Nanobody variants against UPF0434 protein SU32_16140

Our target was the UPF0434 protein SU32_16140, from Alphaproteobacteria. The site on it had two parts: a helical stretch near the N terminus, with the loop that follows, and a largely hydrophobic loop farther along the chain.

The target sequence: MDEGEKAENVLLAGKMLQLLVCPLTKQSLKYDKERQELISLSARLAYPVRGGIPILLPSEARHLEEGDMAKKI

The starting binder, a nanobody of 123 residues: EVQLVESGGGLVKPGGSLRLSCAASGRTISNYIMAWFRQAPGKEREFVSAINRYGLTVYADSVKGRFTISRDNAKNSLYLQMNSLRAEDTAVYYCAALGMVEDSSSSGKPAYWGQGTLVTVSS

The two are predicted to dock like this:
């Protein structure tokens, strides 16, 4: 872990993830670190994370595909 | 830009209480997740508590039940009530506004930090 990353990663680690909610459903989000996305299963949306910053805008979100819904999140 | 200024630190005996304040200026903090961190001498900065814009809170296990985070969006301020203080709580306490984008204008930085306020718990 590099000191230079501490600010960008604070929201995406540990208990802090509990505070991130989907703007459409107000339900919790699941963090996909590999894809850098925050998944709202109920809204069927994946919100991007850019430079460590959650982008909780539906207009920026990827729509989940059948494969995404079948995969373990 | 968000500027954060902490206050309320001081010297207190074990078992005592302190209330920390964090005054924000520049932008309203209503859309930020607000947090307290602390750093004891010679140690890494550690998470203490955070609160989101809907009032949901989380606490580090070491402070749960003793510390209470709160926010007052009308006063653009964040608070930390610290009860049953122990020597291990001695640290510089930092206020943070943790950025996320919920509209197109909201993010220049992932986080804003205050300068810190010293809390010393000593018998």
């Amino acid at each position: 872990m590099d000191e230079g990353e501490k600010a960008e990663n604070v929201l995406l680690a540990g208990k802090m993830l509990q505070l991130l909610v989907c703007p459409l459903t107000k339900q919790s989000l699941k963090y996909d670190k590999e894809r850098q996305e925050l998944i709202s299963l109920s809204a069927r949306l994946a919100y991007p994370v850019r430079g460590g910053i959650p982008i909780l805008l539906p207009s920026e979100a990827r729509h989940l595909e059948e494969g995404d819904m079948a995969k373990k999140i | 830009e968000v500027q954060l200024v902490e206050s309320g630190g001081g010297l207190v005996k074990p078992g005592g209480s302190l209330r920390l304040s964090c005054a924000a200026s520049g932008r309203t903090i209503s859309n930020y997740i607000m947090a307290w961190f602390r750093q004891a001498p010679g140690k890494e900065r550690e998470f203490v508590s955070a609160i989101n814009r809907y009032g949901l809170t989380v606490y580090a296990d070491s402070v749960k039940g003793r510390f209470t985070i709160s926010r007052d969006n009308a006063k653009n301020s964040l608070y930390l009530q610290m009860n049953s203080l122990r020597a291990e709580d001695t640290a510089v306490y930092y206020c943070a506004a943790l950025g996320m984008v919920e509209d197109s204008s909201s993010s220049g930085k992932p986080a804003y930090w205050g300068q810190g306020t010293l809390v010393t718990v000593s018998s």

All the structures and binding effects described here were computed, not measured. Residues are numbered sequentially along each chain, not by an antibody scheme. At each step, a variant was made from the best design so far, which I will call the template, and compared with it.

Step 1. We began in CDR3 with L98K, replacing a leucine that lay against the target's helical residues Val10 and Leu11. Should this mutation be made, the prediction ran, recognition of the target would deteriorate, so the starting design remained the template. The variant could not be placed on the target with confidence. Probably the charged end of lysine was a poor partner for two hydrocarbon side chains.

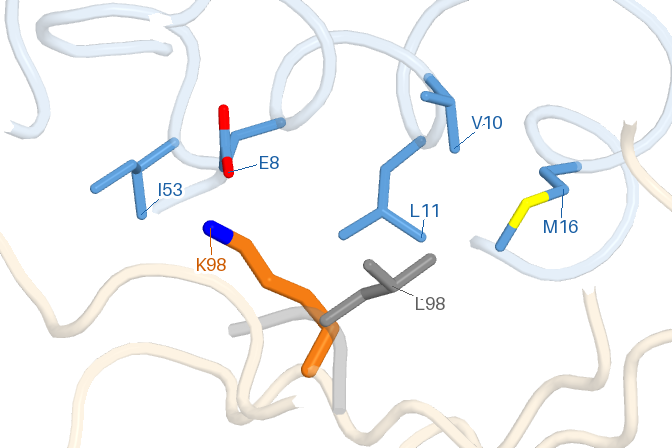
L98K beside target residues Glu8, Val10, Leu11, Met16 and Ile53, with the old side chain gray, the new one orange and the target's residues blue. In every panel, a dashed line is a polar contact in that particular model; the discussion ignores those that don't recur across predictions.

Step 2. N52D took us to CDR2, where Asn52 touched the target's Leu19 and hydrogen-bonded to its backbone. Under this mutation, predicted affinity moved sharply downward, and asparagine stayed. No reliable bound arrangement emerged. Aspartate has nearly the shape of asparagine, but it is charged and its side chain cannot donate a hydrogen bond, so the link to the target's backbone may have been broken.

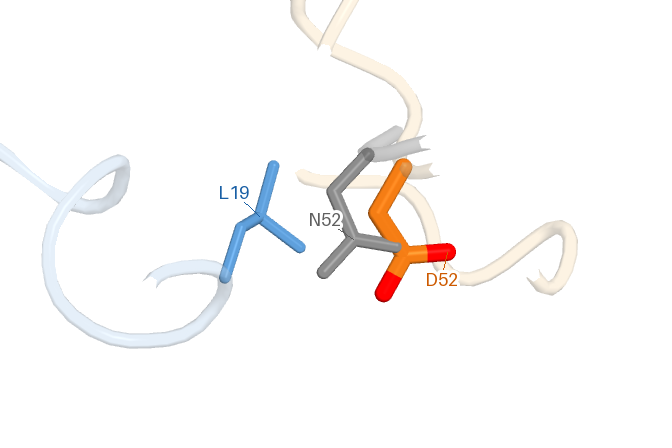
The binder's N52D mutation, with the target's Leu19.

Step 3. In CDR1, I33N replaced an isoleucine that rested on the target's Leu11 and Leu19. Versus the template, this variant was predicted to be much the weaker binder, and it was set aside. Its position on the target was uncertain. A likely reason is that a polar amide between two leucines would give up water without finding new hydrogen-bond partners.

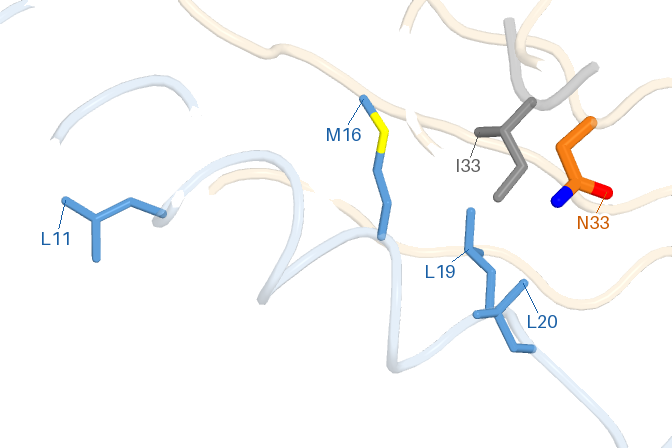
I33N among target residues Leu11, Met16, Leu19 and Leu20.

Step 4. G99A+M100V changed two neighbours in CDR3. Gly99 only grazed the target's Leu11, Ile53 and Pro54, while Met100 leaned on that same proline. The computed effect on binding, judged against the template, was an improvement, and both mutations were carried forward. Ala99 now sat against the target's Ile53, and Val100 met its Leu20, Pro54 and Leu56. An added methyl group and a compact, branched side chain may have fitted this nonpolar surface better while stiffening CDR3. Because they came together, neither can take the credit alone.

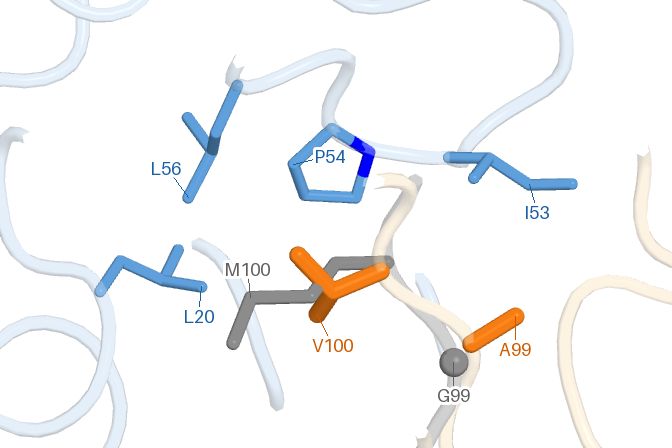
G99A+M100V, shown with the target's Leu20, Ile53, Pro54 and Leu56.

Step 5. I33K returned to the CDR1 isoleucine that touched the target's Leu11 and Leu19. With lysine there, the nanobody was expected to bind far less readily, and the template was left alone. The modelling gave no trustworthy complex. Both a neutral polar residue and a charged one had now fared badly here, which suggested that the position needed a hydrophobic side chain.

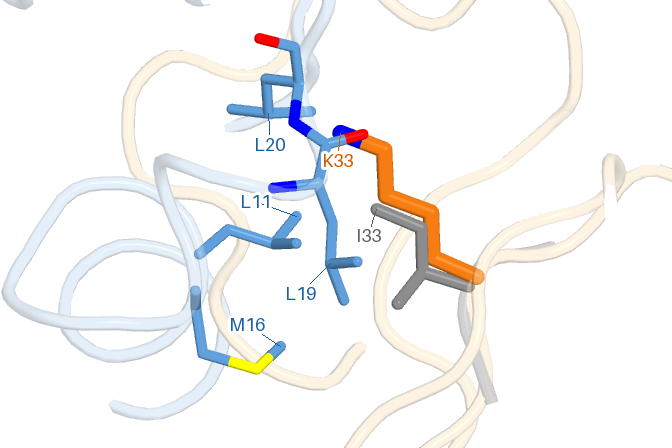
The I33K variant laid onto the template's pose, with target residues Leu11, Met16, Leu19 and Leu20.

Step 6. E102Y exchanged a CDR3 glutamate that lay alongside the target's Leu56. The prediction flagged a gain in affinity, and this variant became the template. Tyr102 kept the same partner, and elsewhere the binder's Leu98 picked up the target's Met16. An aromatic ring presumably made a better cover for a leucine than a carboxylate had.

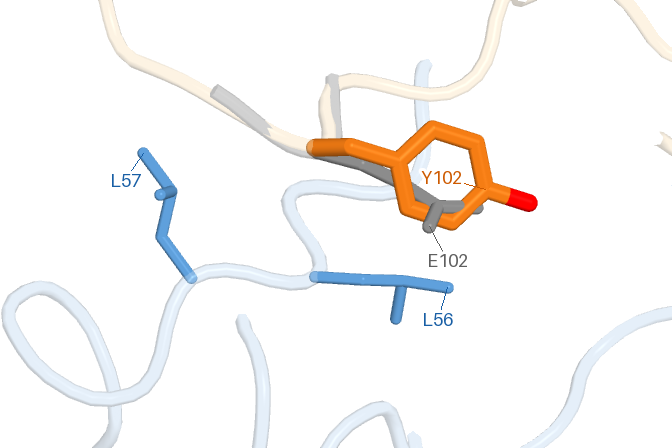
E102Y next to the target's Leu56 and Leu57.

Step 7. A50I enlarged a CDR2 alanine in contact with the target's Met16. Should isoleucine go in, recognition was predicted to deteriorate severely, so alanine was retained. Ile50 reached both Met16 and Leu19 of the target, but the binder's Ile33 lost its own hold on Leu19. Notice that the new contact brought no net benefit: the larger side chain seems to have crowded out a neighbour.

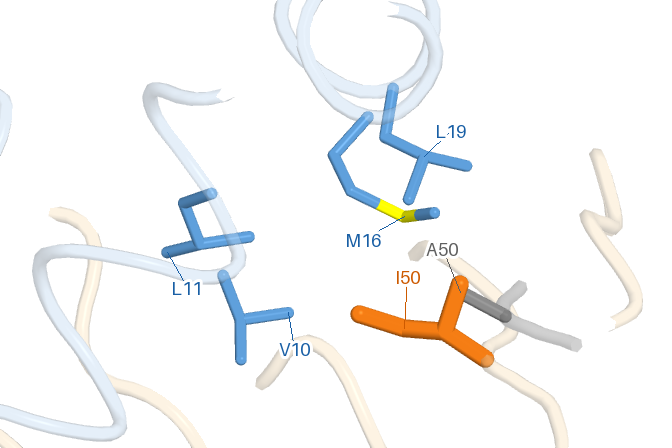
A50I with target residues Val10, Leu11, Met16 and Leu19.

Step 8. L98F revisited the CDR3 leucine, which by now touched the target's Leu11 and Met16. Under this mutation, modelled affinity moved upward, and Phe98 joined the template. The ring spanned the target's Ala7, Val10, Leu11 and Met16, while the binder's framework residue Phe47 gained contact with the target's Lys15. Taken with the lysine result, this pointed to a hydrophobic patch with room for more than a leucine.

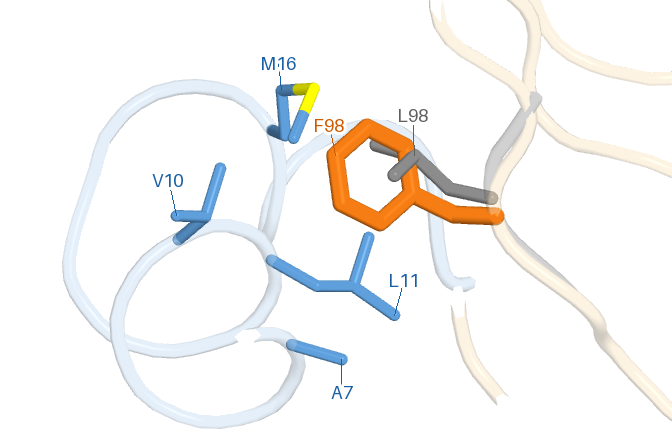
L98F with Ala7, Val10, Leu11 and Met16 of the target.

Step 9. V101Y altered a CDR3 valine that formed backbone-to-backbone hydrogen bonds with the target's Pro54 and Leu56, and nestled against its Ile55 and Leu57. Versus the template, the variant was computed to be a far weaker binder, and it was dropped. Tyr101 touched only Leu56 and made neither hydrogen bond, although the binder's Val100 now bonded to the Leu56 backbone. Farther away, the binder's Ile33, Phe37 and Tyr59 lost their links to the target's Leu20, Met16 and Lys15, respectively. The bulky ring probably disturbed the backbone pairing and shifted the rest of the interface.

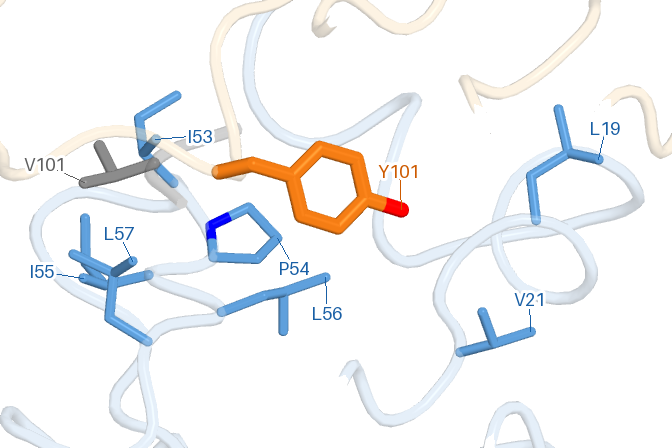
V101Y with the target's Leu19, Val21 and the stretch from Ile53 to Leu57.

Step 10. Back in CDR2, Y54R replaced a tyrosine lying against the target's Val21 and Lys26. The predicted effect on binding was roughly neutral, and the template kept its tyrosine. Arg54 gave up that packing and put a positive charge near the positive Lys26. You might have expected a penalty, and the contacts do not explain why none appeared.

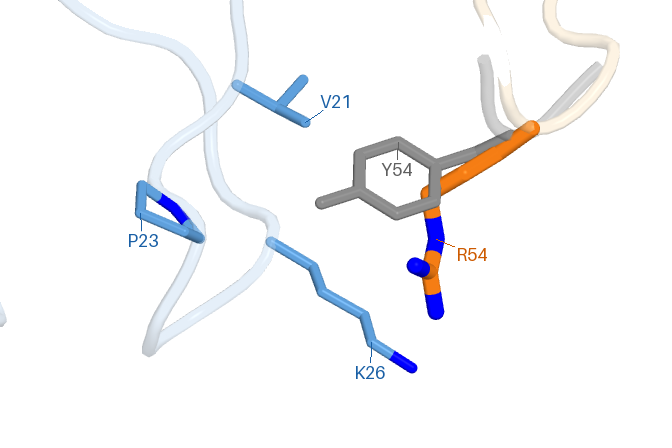
Y54R near target residues Val21, Pro23 and Lys26.

Step 11. A99S added a hydroxyl to the CDR3 alanine that met the target's Ile53. So modified, the nanobody was expected to bind about as before, and Ala99 stayed. Ser99 still touched Ile53, though the binder's Pro110 slipped away from the target's Ala7. Serine was apparently small enough to fit, with little cost from its polarity.

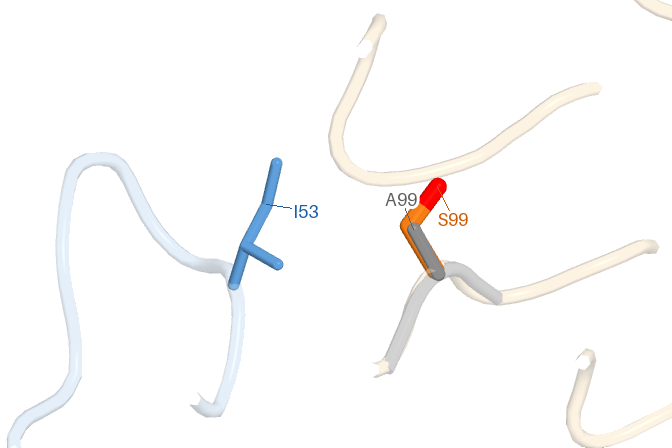
A99S beside the target's Ile53.

Step 12. A50V put a valine in place of the CDR2 alanine facing the target's Met16. Here the prediction flagged a large loss of affinity, and the mutation was not kept. Val50 contacted the target's Met16 and Leu19, but the binder lost both the backbone hydrogen bond from Tyr59 to the target's Lys15 and the contact from Pro110 to the target's Ala7. As with isoleucine, a branched side chain seemed to be more than this space could hold.

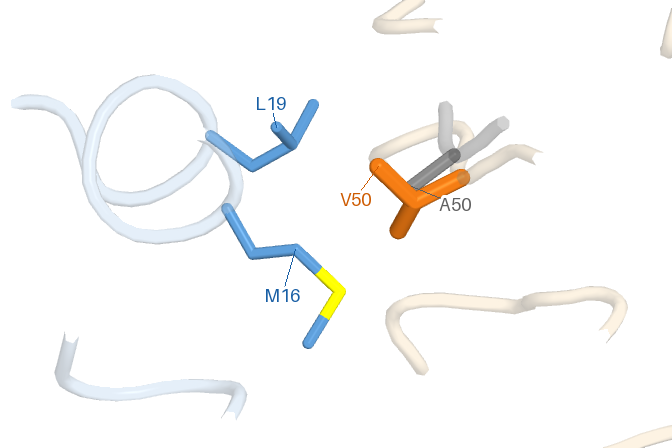
A50V with the target's Met16 and Leu19.

Step 13. A35Y changed a CDR1 alanine that only brushed the target's Met16. Were this mutation made, the modelling said, recognition would deteriorate greatly, so the template stood. Tyr35 reached the target's Val10 and Leu11, and the binder's Ile33 also gained contact with Leu11. However, the binder's Phe37 and Ala50 both came off the target's Met16, and its Phe47 came off the target's Lys15. The ring may have acted as a wedge between surfaces that already fitted.

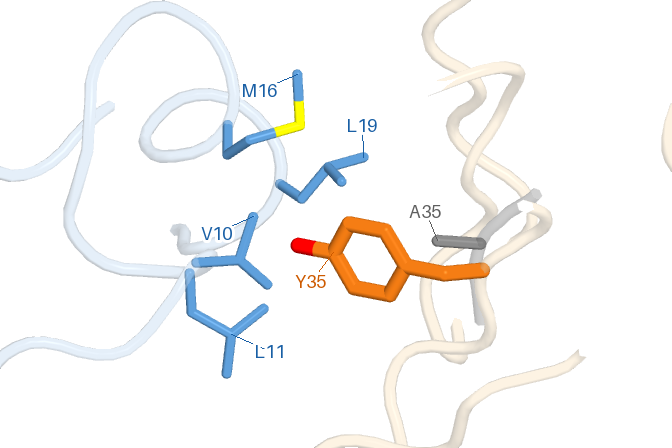
A35Y among target residues Val10, Leu11, Met16 and Leu19.

Step 14. A111I enlarged a CDR3 alanine that made only glancing contact with the target's Ala7. Under this mutation, computed affinity hardly moved, and the template was unchanged. Ile111 did settle against Ala7, but perhaps that small extra surface was too little to matter.

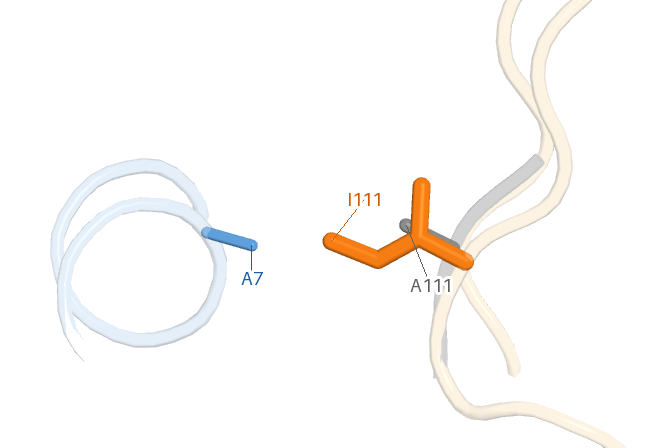
A111I next to the target's Ala7.

Step 15. P110N replaced the neighbouring CDR3 proline, which bridged the target's helical Glu3, Gly4 and Ala7 and its loop residue Ile53. Versus the template, this was predicted to be by far the weaker binder, so proline remained. Asn110 held on to Ile53 alone. The proline ring probably supplied both a nonpolar surface for the helix and a constraint on the shape of CDR3.

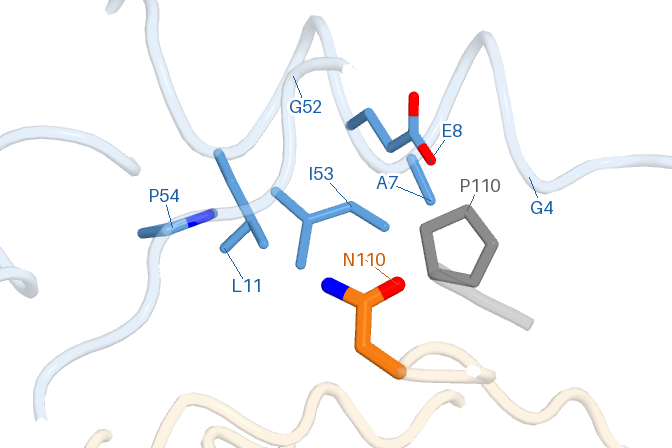
P110N with target residues including Gly4, Ala7, Leu11 and Ile53.

Step 16. L56R+A99P changed the binder's own Leu56, in CDR2, which touched the target's Leu19, together with the CDR3 alanine beside the target's Ile53. The modelled effect on binding was a reduction, and neither mutation was adopted. Arg56 traded Leu19 for a hydrogen bond to the backbone of the target's Lys26. Pro99 still met Ile53, but the binder's Pro110 lost both that residue and the target's Ala7. The cause could have been lost hydrophobic cover in CDR2, a proline-induced change in CDR3, or both.

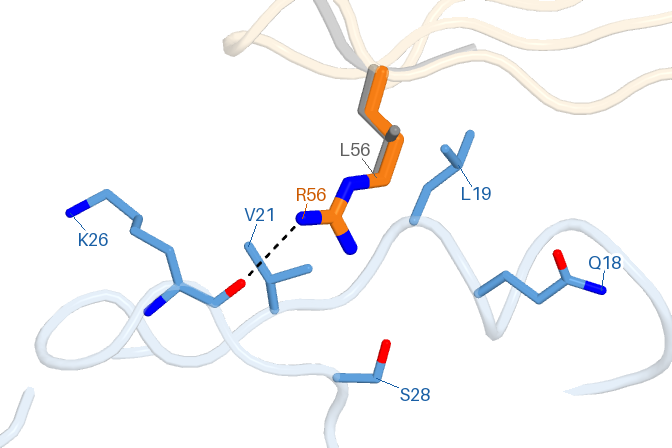
The L56R mutation with target residues Gln18, Leu19, Val21, Lys26 and Ser28.

The best design of the series was therefore the template from step 8, carrying L98F+G99A+M100V+E102Y. It was predicted to bind far better than the start, and its interface was modelled with confidence.

Its sequence: EVQLVESGGGLVKPGGSLRLSCAASGRTISNYIMAWFRQAPGKEREFVSAINRYGLTVYADSVKGRFTISRDNAKNSLYLQMNSLRAEDTAVYYCAAFAVVYDSSSSGKPAYWGQGTLVTVSS

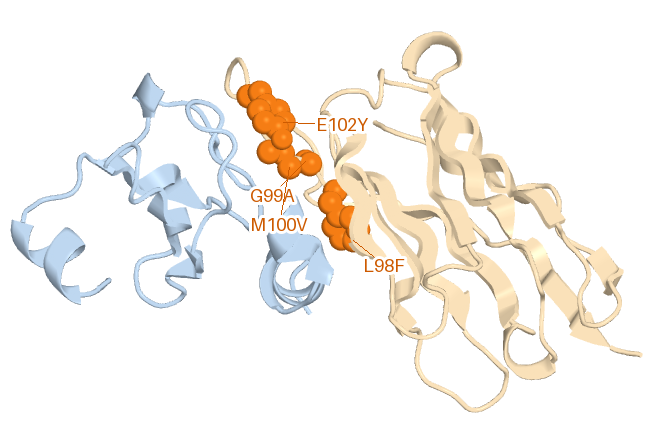
The whole final complex, with the target pale blue, the binder pale orange and the side chains that differ from the start as orange spheres.

So what did this target want from a binder? Over its helical part, the predictions favored hydrophobic cover: the binder's aromatic Phe98 and aliphatic Ile33, accompanied by framework residues Phe37 and Phe47, with small alanines at 35 and 50 leaving room for the target's Met16. They also favored a neutral amide at binder position 52, bonded to the backbone of the target's Leu19. The binder's Tyr59 backbone and Asp61 made polar links to the target's Lys15, though neither position was varied.

Along the target's loop from Ile53 to Leu57, the predictions favored backbone pairing through the binder's Val101, with tyrosine at 102, the combination of a small residue at 99 and valine at 100, and Pro110 bridging back to the helix. Binder positions 54 and 111 tolerated the one substitution each received. The changes to avoid, on these predictions, were charge at 33, 52 or 98, a polar amide at 33 or 110, and extra bulk at 35, 50 or 101, even where that bulk made new contacts of its own.